The target is a DUF2288 domain-containing protein from Pseudomonadota.

Target sequence: MTDTSPLSSADQQLLRAKLNTETARIHWQELQRYFAAGKLISVAAELDLIEVAYQLASDNAAQLQQWLAAGLVQRVQDDQASQWQADEQEFWAVVVRPWVVIQPMKKEAH

Starting minibinder sequence: SEEDESSYSFRKRLKEVDNYSKKDAKKRAKRMLKSYVRANAGSGLSKEELVEIYIALMRMNFGDDSSISEEELREMADEEDDD

Predicted complex (target, then binder):
Amino acid sequence: MTDTSPLSSADQQLLRAKLNTETARIHWQELQRYFAAGKLISVAAELDLIEVAYQLASDNAAQLQQWLAAGLVQRVQDDQASQWQADEQEFWAVVVRPWVVIQPMKKEAH
Amino acid sequence: SEEDESSYSFRKRLKEVDNYSKKDAKKRAKRMLKSYVRANAGSGLSKEELVEIYIALMRMNFGDDSSISEEELREMADEEDDD
């Protein structure tokens, strides 16, 4: 087995905590220009937003590839953007430069 | 609507996306490309094959309007780690 992790367990916990404190609630209206710039990455409801952000911040391209291939993570598409604008959708969001990582908040489950 | 420290921090970070330089973007892209190649070193594929798979993956998912061209990505793969 290859061990390619560059961070100690303590440093990993610190990065996750940082990302958690930087995660916020945001409306689609504030995200439109980042969508237009190709900067939005959406995360499926099944995944943990913080874990996705953590792996991106750690430059884990192989994990990103797996999620992209599974359709669990993707660049926001035009039809998604149109629907979310019509719905006035809210998101949990966190910045991992150059991207803004978002996960739609469930309306009907609450 | 209630605001909290996370909302302030996020919006501060959002402004940093607006100011993210092309130089910084290239540095992250290089790290991600090299990370992909290293993670797949045992795959039986050559470095060149892995680089092309990564480029295709990024193109499929993020399109051609990236600030970093495919040619730049290939060049980065051959660069020494200077970061």

None of these binders has been made or assayed, so every structure and outcome described is a prediction.

## Variant 1: position 28

The first substitution is arginine 28 to phenylalanine, in the binder's second helix. The arginine forms a salt bridge with the target's Asp59, hydrogen-bonds to the backbone of Leu56 and Arg97, and rests against Trp99. The variant scores below the starting design, which remains the running best. Phenylalanine lies against the target's Pro98 and Trp99, but that apparently cannot repay the lost charge pair and hydrogen bonds.

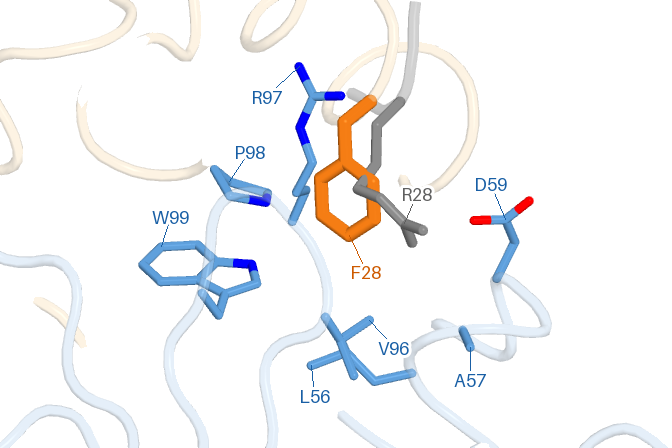
Arginine 28 to phenylalanine, with the old side chain in gray, the new in orange and target residues, including Asp59 and Trp99, in blue. The close-ups each come from a single predicted structure, whose polar contacts are dashed; the text counts only contacts that most of the models share.

## Variant 2: position 62

In the binder's third helix, Phe62 leans on the target's Ile41 and Arg75. Changing phenylalanine 62 to arginine is computed to be strongly unfavorable. The model finds no reliable placement for this binder, so any explanation is tentative, but a positive charge beside Arg75 could be repelled.

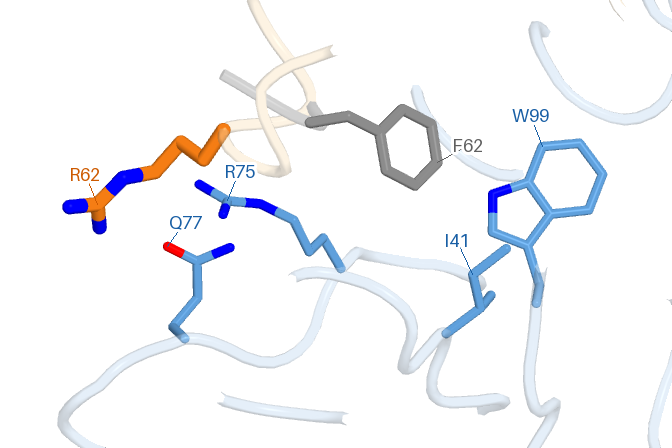
Phenylalanine 62 to arginine, overlaid on the earlier pose near the target's Ile41 and Arg75.

## Variant 3: position 62

Phenylalanine 62 to threonine puts a small polar side chain in place of the same ring beside the target's Ile41 and Arg75. By the model, this variant is less likely to bind than the running best. Threonine only grazes the target's Gly38, Arg75 and Trp99, probably leaving Ile41 uncovered with nothing to compensate.

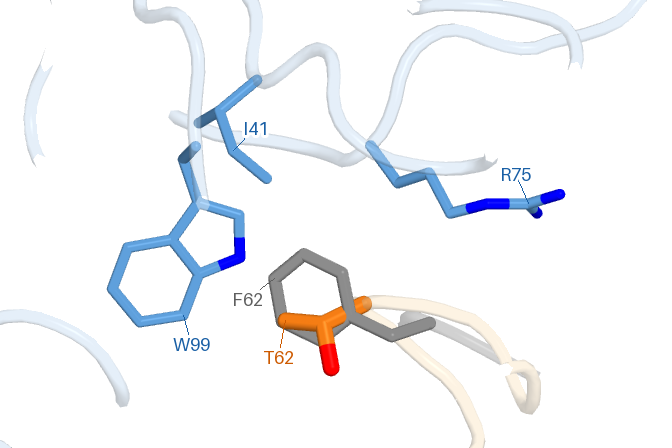
Phenylalanine 62 to threonine, near the target's Ile41, Arg75 and Trp99.

## Variant 4: position 61

The binder's neighboring Asn61 touches the target's Leu68 and hydrogen-bonds through its backbone to Arg75. With asparagine 61 to arginine, the design scores far below the running best. No dependable pose emerges, though the nearby leucines and Trp99 of the target would plausibly make poor surroundings for a charge.

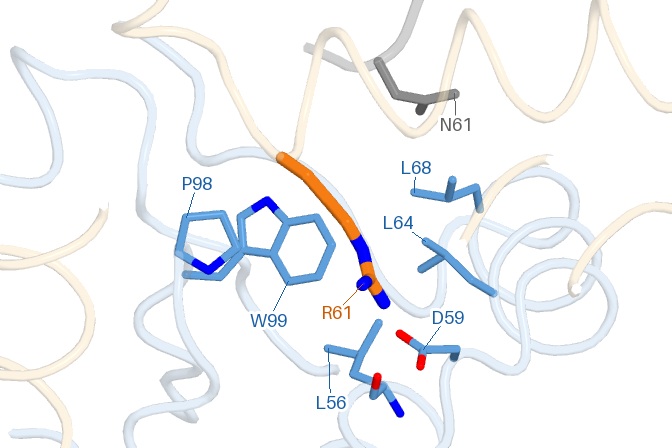
Asparagine 61 to arginine, overlaid on the earlier pose near the target's Leu64, Leu68 and Trp99.

## Variant 5: position 13

Arginine 13 to aspartate reverses a charge in the binder's first helix. The arginine sits near the target's Lys18, makes a salt bridge with Glu22, and meets Val95 through both packing and a backbone hydrogen bond. The substitution is computed to be unfavorable. Aspartate still touches Val95 but faces Glu22 with a like charge, so attraction has probably become repulsion.

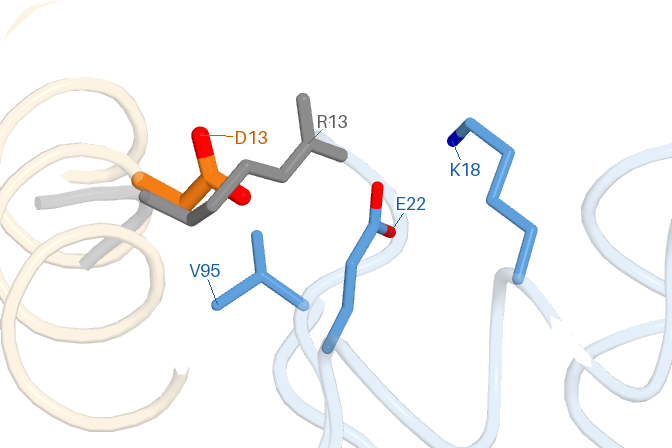
Arginine 13 to aspartate, with the target's Lys18, Glu22 and Val95.

## Variant 6: position 9

One turn earlier in the binder, serine 9 to arginine replaces a residue that just brushes the target's Glu22. This variant scores above the running best and takes its place. Arginine lies along the target's Thr21 and Glu22. Its reach likely adds contact, and its charge may suit the glutamate, although no salt bridge appears.

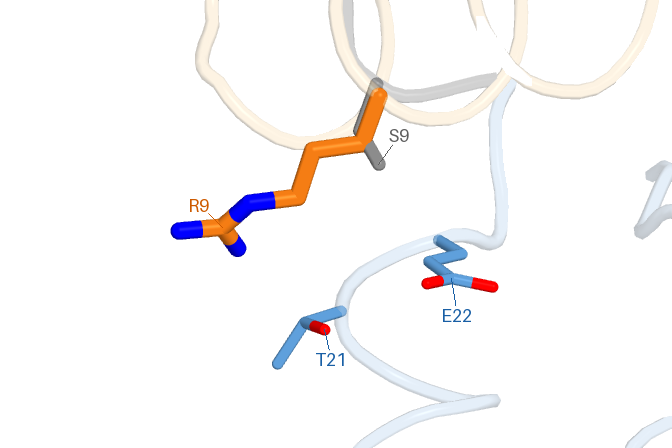
Serine 9 to arginine, beside the target's Thr21 and Glu22.

## Variant 7: positions 10, 13 and 31

This variant combines phenylalanine 10 to tryptophan, arginine 13 to serine and arginine 31 to alanine. Phe10 nestles among the target's Ala24, Ile26, Ala93, Val94, Val95 and Val100. The binder's Arg13 and Arg31, the latter in the second helix, pair with the target's Glu22 and Asp59 respectively.

Together the substitutions are computed to be unfavorable. Tryptophan keeps the hydrophobic contacts and adds the target's Leu31, but both salt bridges vanish, as does another between the binder's Arg11 and the target's Glu30. Lost charge pairing is a plausible cause, though no single substitution can be blamed.

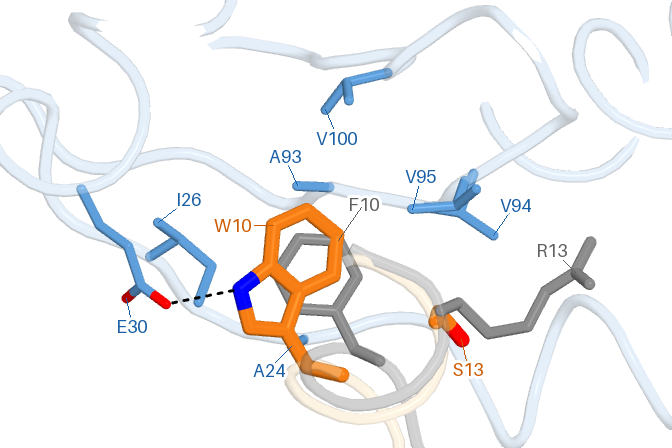
Phenylalanine 10 to tryptophan and arginine 13 to serine, with target residues including Ile26, Val95 and Val100.

## Variant 8: position 28

Arginine 28 to lysine alters the binder residue that engages the target's Asp59, Trp99 and the backbone of Leu56 and Arg97. The model rates the variant more likely to bind, and it becomes the running best. Lysine keeps all of these contacts except the hydrogen bond to Arg97. Set beside the phenylalanine result, this suggests that the positive charge matters, but the contacts do not explain why lysine outdoes arginine.

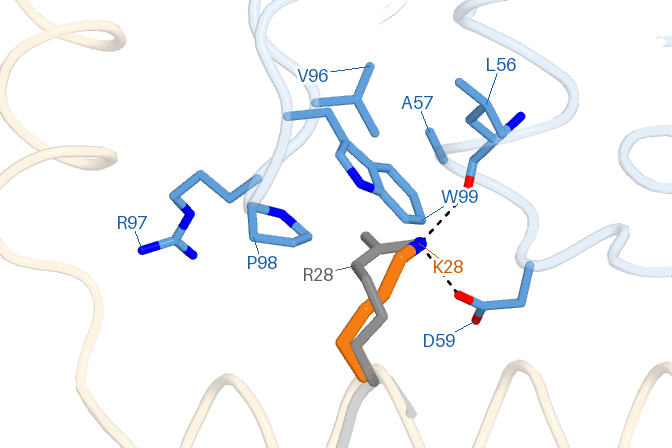
Arginine 28 to lysine, near the target's Leu56, Asp59, Arg97 and Trp99.

## Variant 9: positions 9, 14 and 16

The binder's first helix receives arginine 9 to lysine, leucine 14 to tyrosine and glutamate 16 to proline. Arg9 contacts the target's Thr21 and Glu22, with a hydrogen bond to the Thr21 backbone. Leu14 sits against the target's Tyr34, Val95 and Val100, while Glu16 skims Arg97.

The combination scores far below the running best. Tyrosine and proline keep their predecessors' partners, but lysine makes no lasting contact. The binder's Ser6 and Asp18 also lose hydrogen bonds to the target's Thr21 and Tyr34. Proline, which cannot donate a backbone hydrogen bond, may disturb the helix, although its effect is not isolated.

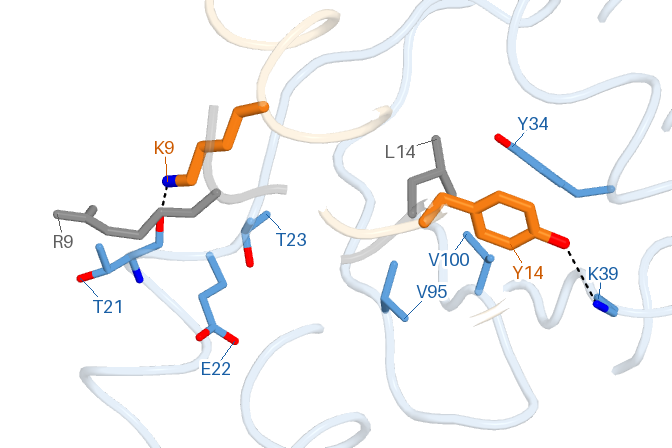
Leucine 14 to tyrosine and arginine 9 to lysine, with target residues including Thr21, Glu22, Tyr34 and Val95.

## Variant 10: positions 54, 61 and 62

The binder's third helix receives tyrosine 54 to phenylalanine, asparagine 61 to methionine and phenylalanine 62 to aspartate. In the running best, Tyr54 grazes the target's Ala61, Asn61 touches Leu68, and Phe62 lies against Ile41 and Leu68.

Computed to be favorable, the set becomes the new running best. Phe54 settles against the target's Ala61, Met61 reaches among Ile41, Leu64, Leu68 and Trp99, and Asp62 hydrogen-bonds to Trp99. Methionine may take over the ring's hydrophobic role, which would explain why a polar residue at position 62 is acceptable here when threonine alone was not. The credit nevertheless belongs to the set.

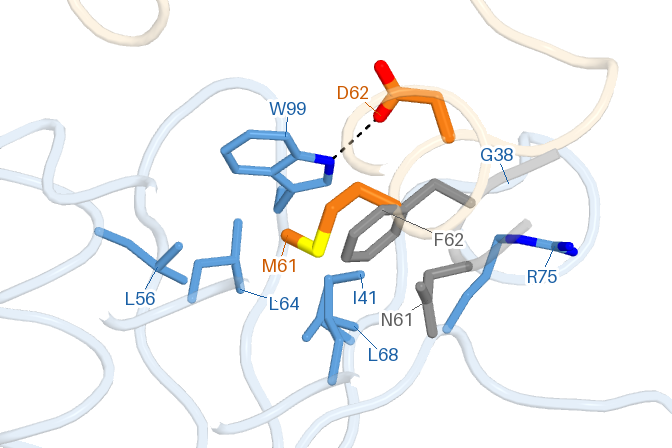
Asparagine 61 to methionine and phenylalanine 62 to aspartate near the target's Ile41, Leu68 and Trp99, with the old binder overlaid on the new pose.

## Variant 11: position 39

Ala39, in the binder's second helix, makes only glancing contact with the target's Ala62. Alanine 39 to valine scores level with the running best and is not kept. Valine's contact is just as faint, so its extra bulk seems to find little to cover.

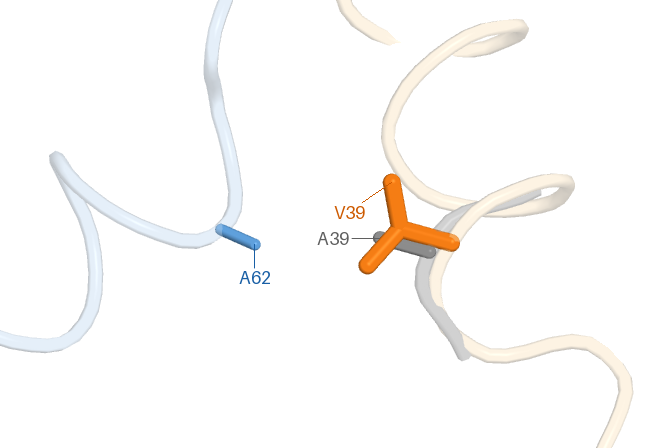
Alanine 39 to valine, near the target's Ala62.

## Variant 12: position 39

Alanine 39 to arginine lengthens and charges that same residue near the target's Ala62. This leaves the design less likely to bind, by the model. Arginine merely skims the target's Asn60 and Ala62, while the binder's Arg31, Met58 and Asp65 lose packing against Asp59, Trp99 and Ala37 respectively. The long side chain may unsettle the fit, but its own contacts offer no clear cause.

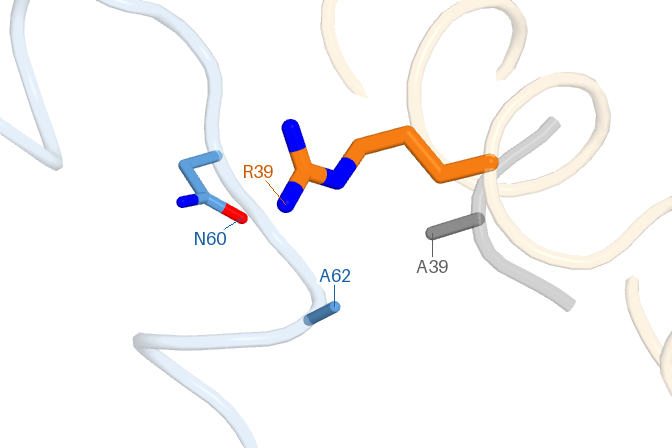
Alanine 39 to arginine, near the target's Asn60 and Ala62.

## Variant 13: position 6

Early in the binder's first helix, Ser6 hydrogen-bonds to the backbone of the target's Thr21. Serine 6 to threonine is computed to be neutral, and serine stays. Threonine rests against Thr21 without the hydrogen bond, apparently an even trade.

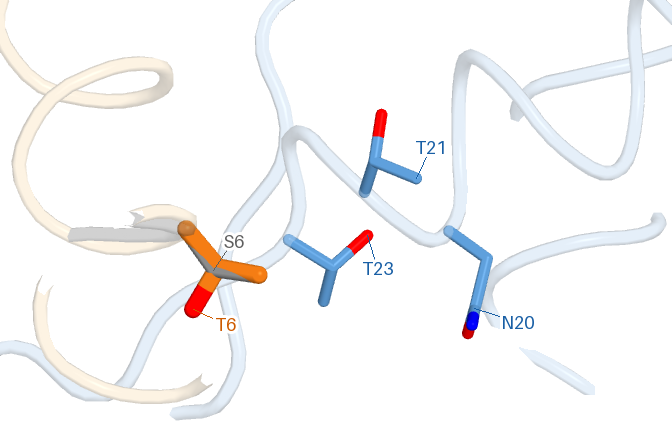
Serine 6 to threonine, with the target's Asn20, Thr21 and Thr23.

## Variant 14: position 59

Arginine 59 to tryptophan changes a residue of the binder's third helix that scarcely reaches the target's Arg75. The variant is about as likely to bind, by the model, and is set aside. The new residue hydrogen-bonds to Arg75 through its backbone, so the side chain itself probably matters little.

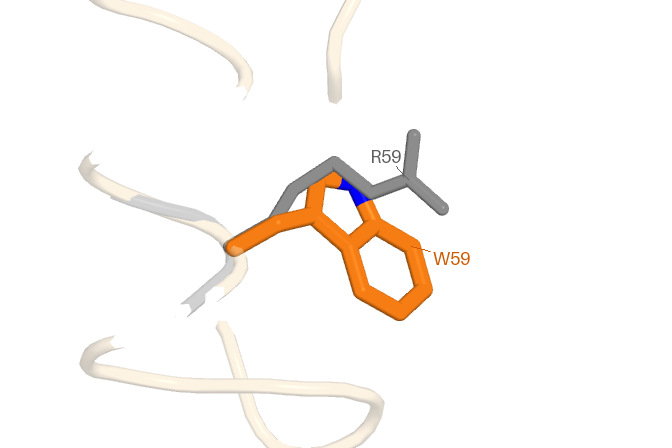
Arginine 59 to tryptophan, with no target residue near enough to draw.

## Variant 15: positions 28, 61 and 65

Here the substitutions are lysine 28 to arginine, methionine 61 to alanine and aspartate 65 to glutamine. Lys28 engages the target's Leu56 backbone and Asp59, Met61 sits among Ile41, Leu64, Leu68 and Trp99, and Asp65, in a binder loop, touches Ala37 and Gly38.

The result is computed to be strongly unfavorable. Arginine regains the hydrogen bond to the target's Arg97, glutamine touches only Ala37, and alanine hardly reaches the hydrophobic cluster. Emptying that cluster is a likely cost, but the variant also undoes the favorable lysine substitution, so the causes cannot be separated.

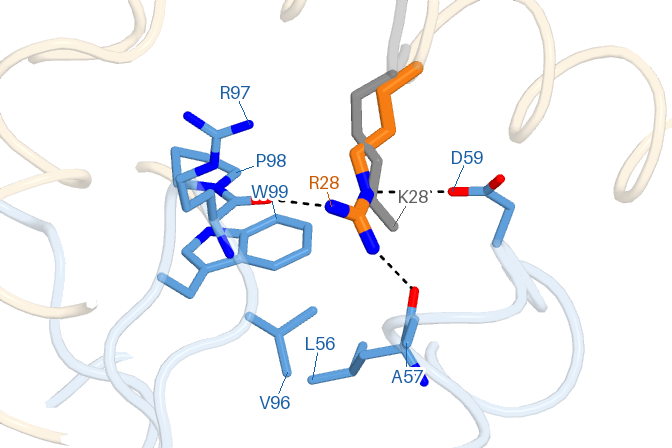
Lysine 28 to arginine, near the target's Leu56, Asp59 and Arg97.

## Variant 16: position 62

Aspartate 62 to asparagine removes the charge from a binder residue that hydrogen-bonds to the target's Trp99. The design scores about the same, and aspartate is retained. Asparagine preserves the hydrogen bond, suggesting that a negative charge is not required.

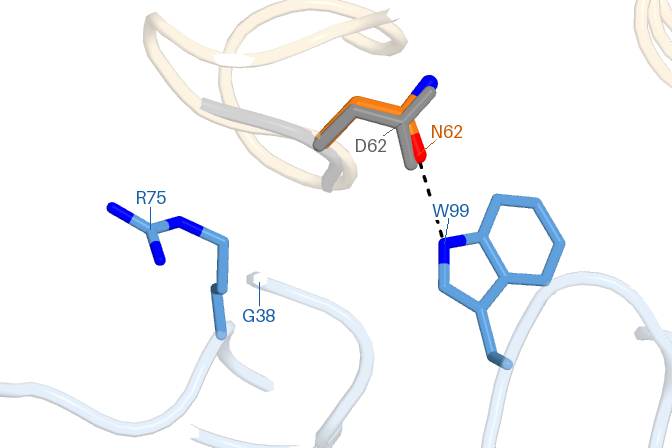
Aspartate 62 to asparagine, with the target's Gly38, Arg75 and Trp99.

## Variant 17: position 10

Phenylalanine 10 to tyrosine adds a hydroxyl to the binder ring held by the target's Ala24, Ile26, Ala93, Val94, Val95 and Val100. The model finds binding neither more nor less likely, so the running best stands. Tyrosine meets the same residues, and the shared ring probably does the work.

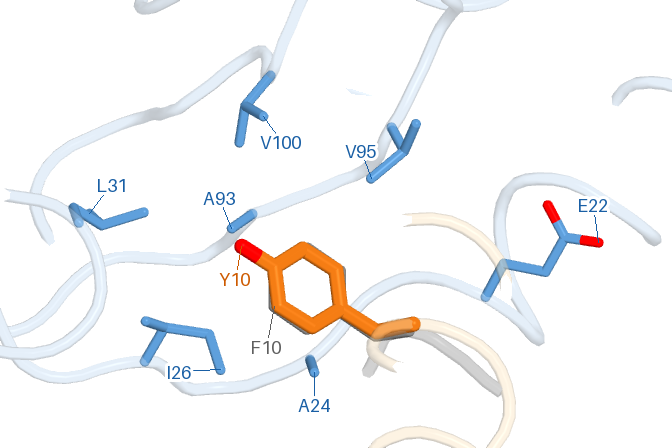
Phenylalanine 10 to tyrosine, among target residues including Ala24, Ile26, Val95 and Val100.

## Variant 18: position 3

Near the binder's N-terminus, Glu3 brushes the target's Arg25. Glutamate 3 to glutamine is computed to make no real difference and is not adopted. Glutamine has no persistent contact, which suggests that the original one contributes little.

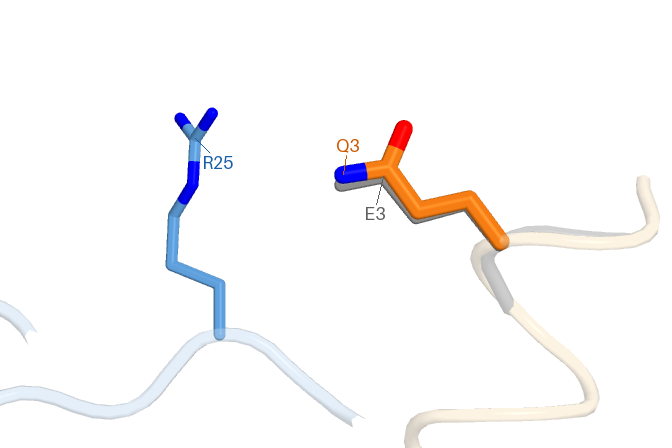
Glutamate 3 to glutamine, near the target's Arg25.

## Variant 19: positions 3, 31 and 38

This variant combines glutamate 3 to alanine, arginine 31 to glutamate and arginine 38 to tyrosine. Glu3 and Arg38, the latter in the binder's second helix, graze the target's Arg25 and Thr4 respectively, while Arg31 forms a salt bridge with Asp59.

The design scores far below the running best. Neither alanine nor tyrosine holds a target contact, and Glu31 places a negative charge beside Asp59. That repulsion is the likeliest cause, though it is not tested alone.

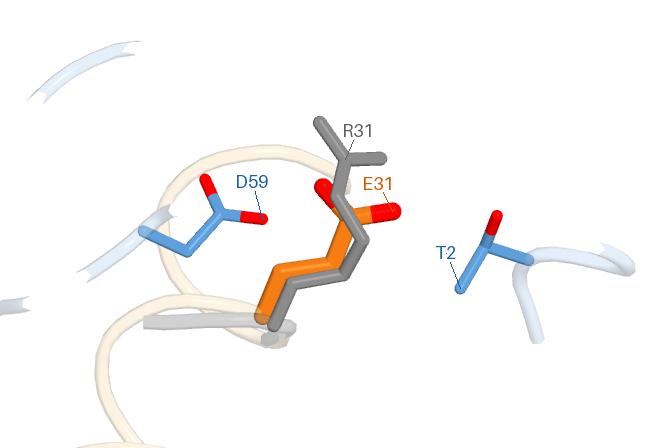
Arginine 31 to glutamate, with the target's Thr2 and Asp59.

## What the predictions favor

The best design overall is variant 10, which scores far above the start and has a confidently predicted interface. It carries serine 9 to arginine, arginine 28 to lysine, tyrosine 54 to phenylalanine, asparagine 61 to methionine and phenylalanine 62 to aspartate.

Final sequence: SEEDESSYRFRKRLKEVDNYSKKDAKKKAKRMLKSYVRANAGSGLSKEELVEIFIALMRMMDGDDSSISEEELREMADEEDDD

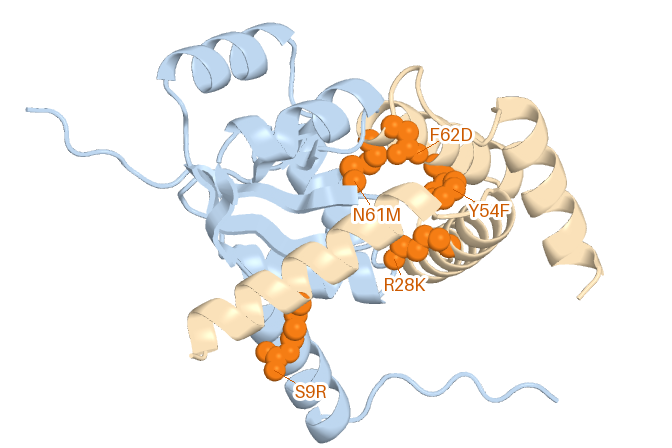
The final complex, with the target in pale blue, the binder in pale orange and side chains that differ from the start as orange spheres.

In the first helix, the predictions favor phenylalanine or tyrosine at binder position 10, against the target's hydrophobic strands, with Leu14 and Val17 covering the target's Tyr34 and Val95. Arginines at positions 9 and 13 suit the target's Glu22, and the binder's Asp18 pairs with the target's Arg33.

In the second helix, they favor positive charges facing the target's Asp59: lysine at binder position 28 and arginine at 31. In the third, the preferred combination has phenylalanine at 54, methionine at 61 among the target's Ile41, Leu64, Leu68 and Trp99, and aspartate or asparagine at 62 to hydrogen-bond with Trp99.

The predictions argue against acidic residues facing the target's Glu22 or Asp59, arginine at binder positions 39, 61 or 62, and removing the ring at 62 without another hydrophobic side chain to cover the target's Ile41. Proline within the first helix and alanine at 61 are also suspect, though each appears only alongside other substitutions.